# Designing a minibinder against an Fe2OG dioxygenase domain-containing protein

The target is an Fe2OG dioxygenase domain-containing protein from leotiomyceta.

Target sequence: MLLFKEKINYKLPNSNGFKAHLDAPAYDHIGGVNHVTVNIAVDEATIANGCLEVARGSHNMNVKLGPGEGGRIAADWEASADWVCLPLEPGDIVLFGSHLAHRSAPNKTDHGRPSVYATYSCKQDGTDLRERYYADRRVTFPPHYNRKPGEYYSAGMLTYGFHYFEKSATRTERFPGGEVTTST

Starting binder: RVYLFLDYDDDDDDDEDNIKLIDELFEKIKDKDDQLKIQNEILDVLDNDENVITQSDLIKEVAKIMKKYA

Folding the sequences together gives this model.
Amino acid sequence: MLLFKEKINYKLPNSNGFKAHLDAPAYDHIGGVNHVTVNIAVDEATIANGCLEVARGSHNMNVKLGPGEGGRIAADWEASADWVCLPLEPGDIVLFGSHLAHRSAPNKTDHGRPSVYATYSCKQDGTDLRERYYADRRVTFPPHYNRKPGEYYSAGMLTYGFHYFEKSATRTERFPGGEVTTST
Amino acid sequence: RVYLFLDYDDDDDDDEDNIKLIDELFEKIKDKDDQLKIQNEILDVLDNDENVITQSDLIKEVAKIMKKYA
Repeated sequence: MLLFKEKINYKLPNSNGFKAHLDAPAYDHIGGVNHVTVNIAVDEATIANGCLEVARGSHNMNVKLGPGEGGRIAADWEASADWVCLPLEPGDIVLFGSHLAHRSAPNKTDHGRPSVYATYSCKQDGTDLRERYYADRRVTFPPHYNRKPGEYYSAGMLTYGFHYFEKSATRTERFPGGEVTTST
Repeated sequence: RVYLFLDYDDDDDDDEDNIKLIDELFEKIKDKDDQLKIQNEILDVLDNDENVITQSDLIKEVAKIMKKYA
């Protein structure tokens, strides 16, 4: 498999989590939806600090999406799903496809929680998907330091940011070896 | 520990059997050094295995890895 994207997600103290969603809608415009994501726990993930939640069996279901909401899951489907929390010890791994329904609750602790996400594409879908992904994202949903004043980037928010809460702020910083995203 | 929520091919009966085996073996393999070796071997497959082209190939390789520690 080919490395598609990687990030460190730093969940700030008292932050919102992320909304229930599928990842596939963030990738399907570039031609591949058979990605595998690895979540690696850096610090302990608990219910109190907003561990990953998954809808049991959803990776093999037709999960209903909200109309015009990108990969965000429809509220009636979310309410009826069998959600389970995945507490993780440091070094624990979650492997999931791009069709798994997942979400997280707020971090209700006084400490931020880093976690690693690495997404791999299937060679069957092509070998240039990473390049196509970042070429589009740099234009439609660039990091804050590259945004034009007065631009809202609404199409990019729908494509790449559909899991954020409306009141949440996000910041993405580019480093050697990947990106760090923080949210409030 | 390793949690596995991969998409699988409905036409490949081996994938369902392998997922079931992975779940069973994970409950049996309690040695933390073995768990760490399994995790590292899985990551090595993702990064380096030229023959793992699909999620189904990955499911098969994860089952193969875990059998070595059973």

Every structure and binding outcome here is a computed prediction, and none is measured in the laboratory.

## Mutant 1

Problem: Would you expect L to W at position 43 to loosen this binder's hold on the target?

Solution: Yes, the predicted hold loosens. On the binder's second helix, L43 rests against target I40, while tryptophan also reaches V38 and Y120. It touches more, but perhaps fits less comfortably. The starting binder remains the working design.

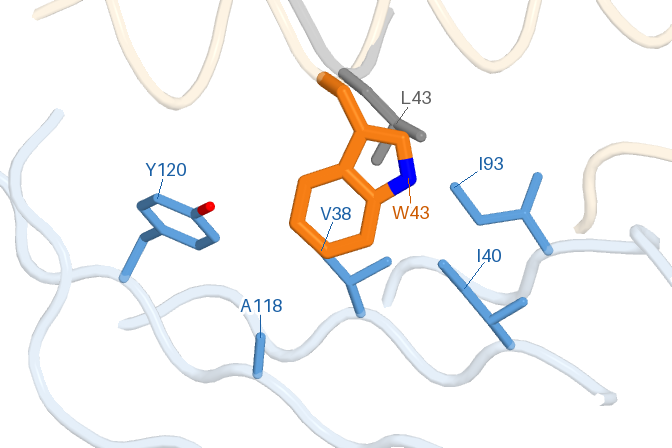
L to W at position 43, with the old side chain gray, the new one orange, and target residues including V38, I40 and Y120 blue. Dashes in these pictures mark polar contacts in a single prediction; only those that persist from model to model count as bonds in the text.

## Mutant 2

Problem: Give a verdict on Y to L at position 8, Q to V at 39, E to S at 50 and L to D at 58: tighter, looser or the same?

Solution: Far looser in the prediction, so none is kept. The original residues meet target N60, I93, K123 and V36, respectively, but the mutant cannot be placed reliably. Losing the K123 salt bridge or putting a charge beside nonpolar V36 could contribute.

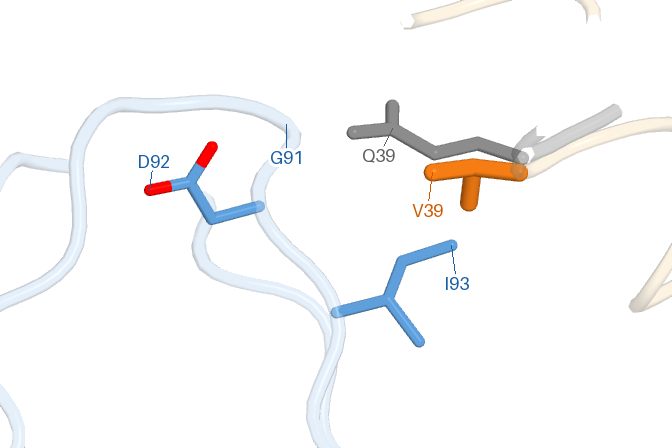
Q to V at position 39, overlaid on the earlier pose near target G91, D92 and I93.

## Mutant 3

Problem: How would you rate I to D at position 53 for binding?

Solution: Beneficial, by prediction. In this binder loop, isoleucine lies against target K123 and Q124 and shares a backbone hydrogen bond with K123. Aspartate touches C122 and K123 and hydrogen-bonds to the backbones of both K123 and Q124. That polar fit seems to outweigh binder V52 losing its packing against target M1. D53 joins the working design.

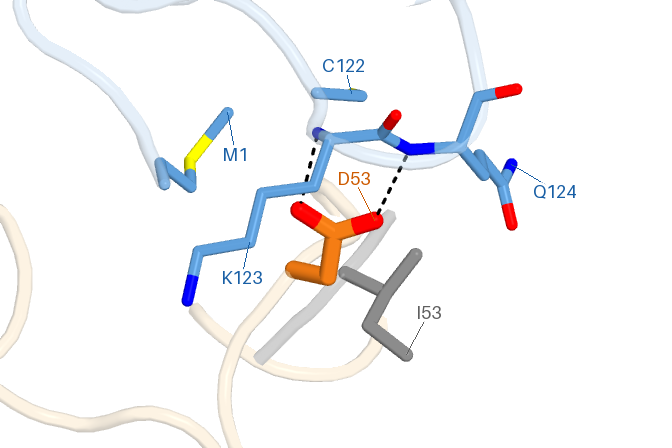
I to D at position 53, beside target M1, C122, K123 and Q124.

## Mutant 4

Problem: How does a mutant with D to K at position 17 and V to A at 45 fare against the working design?

Solution: It is predicted to fare better, and both changes are kept. Neither helical position touches the target consistently, before or after. Elsewhere, binder D7 gains contact with target G97 and a hydrogen bond to the S98 backbone, and binder L46 pairs its backbone with target M1. The benefit may be indirect, and neither change can claim it alone.

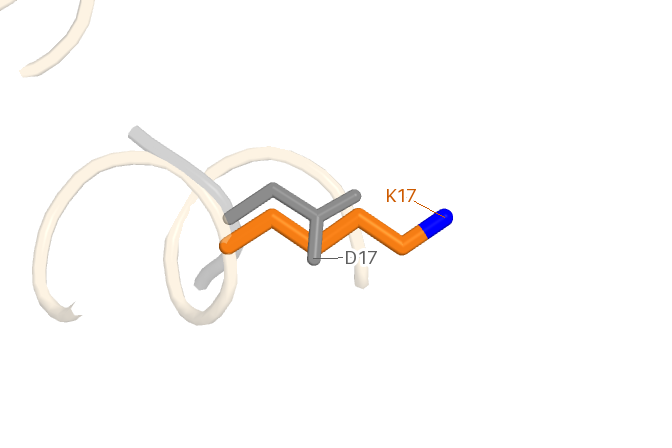
D to K at position 17, with no target residue close enough to show.

## Mutant 5

Problem: What do D to E at position 7, L to Y at 43, D to S at 49 and Q to L at 55 do to affinity?

Solution: They lower predicted affinity and are dropped. Binder E7 keeps target H99 but lets go of G97 and S98. Leucine at 55 lacks the amide to replace glutamine's hydrogen bonds to the target backbone at N34 and H35. Binder positions 43 and 49 keep their partners, while D53 loses contacts. The missing hydrogen bonds are plausible causes.

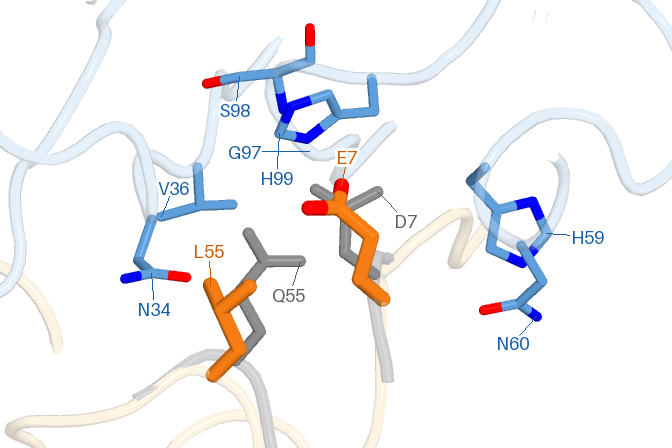
D to E at position 7 and Q to L at 55, with target N34, V36, S98 and H99.

## Mutant 6

Problem: Would you expect Y to G at position 3 and F to A at 5 to loosen the hold?

Solution: Yes, the modelled hold loosens greatly, and the working design stands. The binder's strand still pairs with the target backbone at I93, L95 and G97. Without the two rings, however, packing against target V54, L86, L88, V94 and F96 disappears. Backbone pairing apparently needs hydrophobic support.

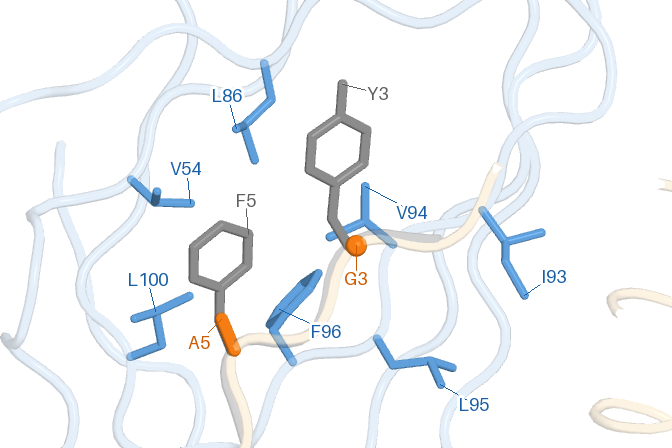
Y to G at position 3 and F to A at 5, with target V54, L86, V94, F96 and L100.

## Mutant 7

Problem: What is your verdict on V to L at position 2, Y to W at 3, F to R at 5 and Q to N at 39: tighter, looser or the same?

Solution: About the same, as computed, and none is adopted. Binder L2 and W3 preserve their predecessors' contacts. R5 keeps target F96 and L100 but loses V54, L86 and V94, while binder N39 adds a hydrogen bond to the target's G91 backbone. Arginine's long stem may partly replace the ring, or the other changes may compensate.

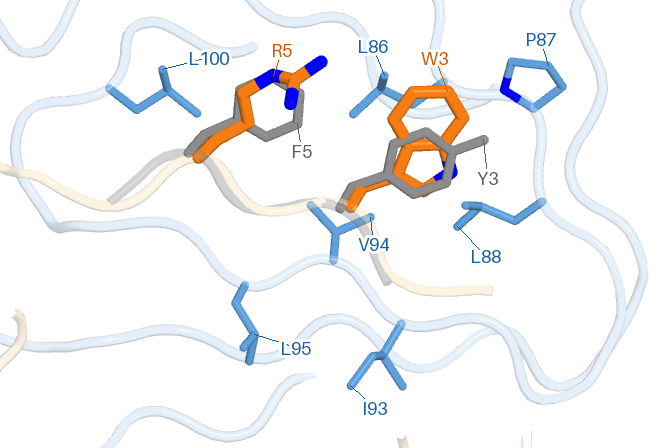
Y to W at position 3 and F to R at 5, with target L86, L88, V94 and L100.

## Mutant 8

Problem: How would you rate D to E at position 10?

Solution: Neutral, by prediction, so D10 stays. This binder loop residue trades a hydrogen bond to target N60 for a glancing touch, suggesting that the bond contributes little.

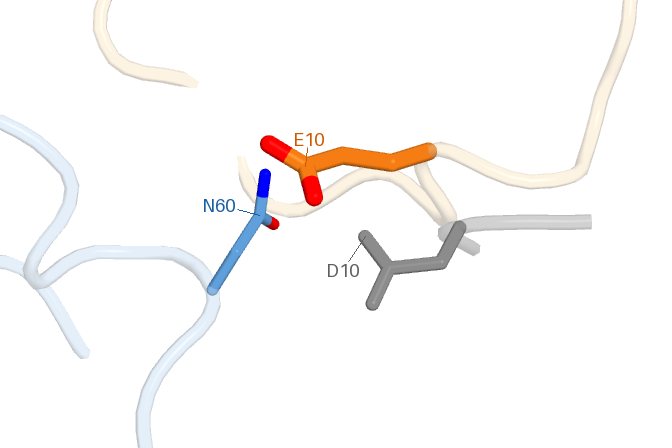
D to E at position 10, near target N60.

## Mutant 9

Problem: How does a mutant with V to I at position 2 and L to F at 6 compare with the working design?

Solution: It is predicted to fare much worse and is discarded. Binder I2 keeps target I93 but loses L95. F6 retains target V36, L95 and F96 and adds a hydrogen bond from its backbone to H59, while binder L43 loses target I40. The larger ring might shift the fit, but these contacts hardly explain so large a drop.

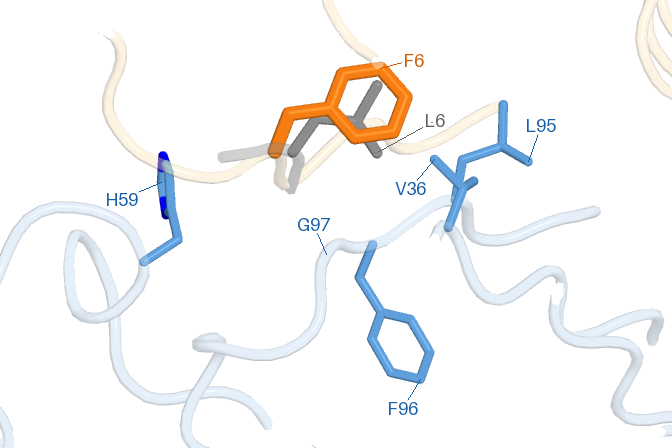
L to F at position 6, among target V36, H59, L95 and F96.

## Mutant 10

Problem: What happens to affinity with L to N at position 6, Q to F at 39, L to V at 46 and D to F at 53?

Solution: Predicted affinity falls sharply, and all four are rejected. No trustworthy bound arrangement emerges, so explanations are tentative. Asparagine puts a polar group where leucine meets target V36, L95 and F96, and phenylalanine at 53 removes a hydrogen-bonding side chain beside target K123 and Q124. Packing of binder positions 39 and 46 against target I93 and Y120 may also suffer.

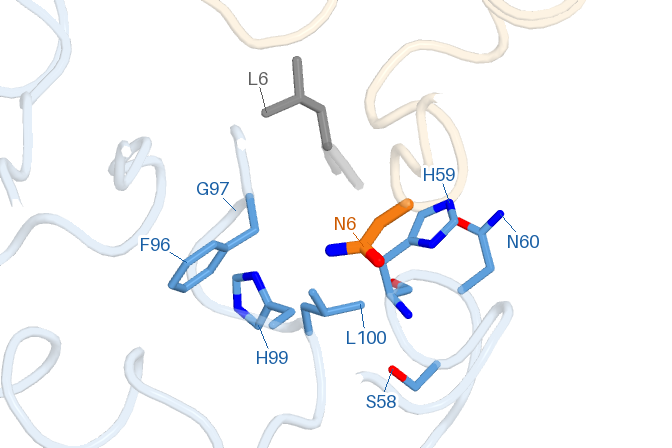
L to N at position 6, overlaid on the earlier pose near target H59, F96, G97 and H99.

## Mutant 11

Problem: Would you expect L to I at position 36 and E to D at 50 to loosen the hold?

Solution: No, the predicted hold is about unchanged, and neither is carried forward. Binder position 36 has no lasting target contact either way. D50 turns a faint touch with target K123 into a salt bridge, perhaps worth little because water competes for both charges.

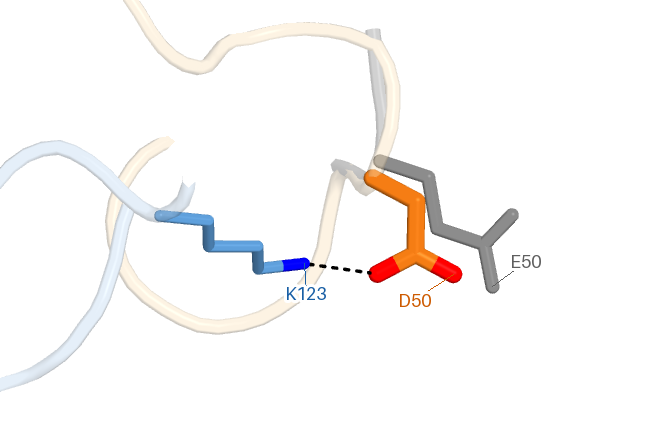
E to D at position 50, beside target K123.

## Mutant 12

Problem: Give a verdict on Q to F at position 35 and L to I at 36: tighter, looser or the same?

Solution: About the same in the prediction, so the working design stands. Both helix positions now just graze target G91. Binder F5 and Q39 gain contacts while D7 loses target G97 and S98, possibly an even trade.

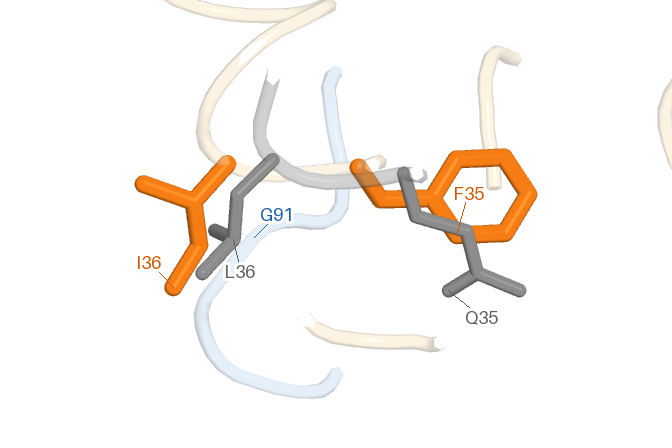
Q to F at position 35 and L to I at 36, near target G91.

## Mutant 13

Problem: How would you rate D to E at position 23?

Solution: Neutral, as modelled, and D23 stays. This position on the binder's first helix keeps its charge and has no regular target partner. Elsewhere, the backbone of binder L6 bonds to target H59 and binder D7 releases G97 and S98, with no evident net effect.

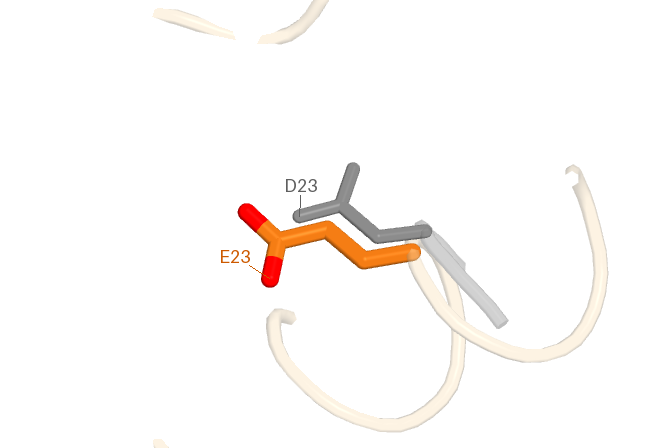
D to E at position 23, with no target residue near enough to draw.

## Mutant 14

Problem: How does F to I at position 5 fare compared with the working design?

Solution: It is predicted to fare worse, so F5 stays. Isoleucine preserves the strand pairing and touches target V54, H59 and L100, but loses L86, V94 and F96. A short, branched side chain seems unable to span this patch, whereas even the arginine of mutant 7 reaches F96.

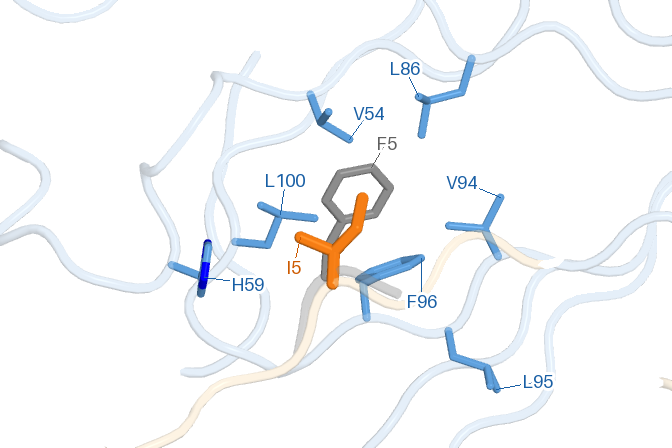
F to I at position 5, among target V54, L86, V94, F96 and L100.

## Mutant 15

Problem: What do D to Q at position 7, Q to F at 35, D to V at 47 and E to D at 50 do to affinity?

Solution: They raise predicted affinity, and all are kept. Binder Q7 holds on to target H99 and exchanges G97 and S98 for a hydrogen bond to the H59 backbone. V47 gives up a hydrogen bond to target Y120, F35 brushes target G91, and D50 forms a salt bridge with target K123. Since F35 and D50 each appear in neutral mutants, positions 7 and 47 are tempting explanations, but neither is tested alone.

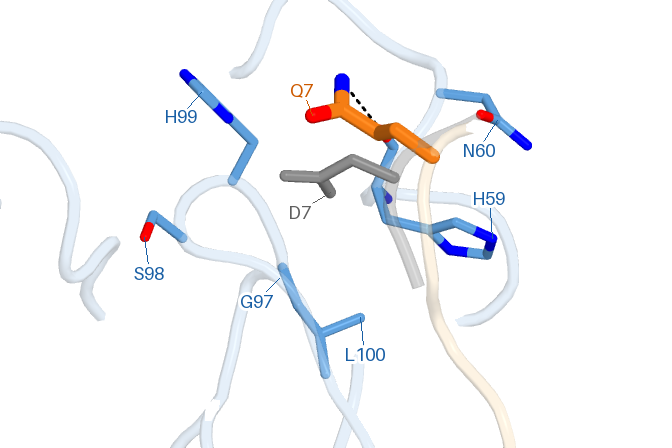
D to Q at position 7, with target H59, G97, S98 and H99.

## What the target wants

Mutant 15 is the best design overall, predicted to bind far better than the start. It carries Q7, K17, F35, A45, V47, D50 and D53.

Final sequence: RVYLFLQYDDDDDDDEKNIKLIDELFEKIKDKDDFLKIQNEILDALVNDDNVDTQSDLIKEVAKIMKKYA

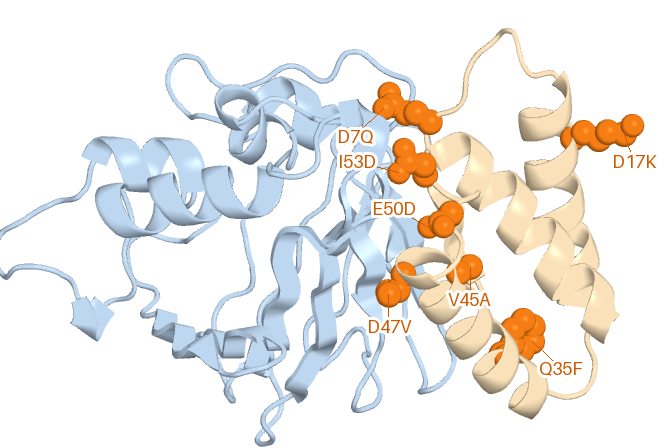
The final complex, with the target pale blue, the binder pale orange, and side chains that differ from the start as orange spheres.

The predictions favor a binder strand paired with target I93 to G97, with large side chains over the neighboring hydrophobic patch: an aromatic at binder position 3, phenylalanine at 5 (though arginine is tolerated in one combination), and leucine just beyond at 6. On the helices, they favor retaining leucine at 43 and, less certainly, at 46 and 58.

Around this core they favor polar binder residues: aspartate at 53 for the target backbone at K123 and Q124 and, judging from combined changes, glutamine at 7 for target H59 and H99 and at 55 for target N34 and H35. They disfavor stripping both rings from the binder's strand, isoleucine at 5, tryptophan at 43, and isoleucine at 2 together with phenylalanine at 6.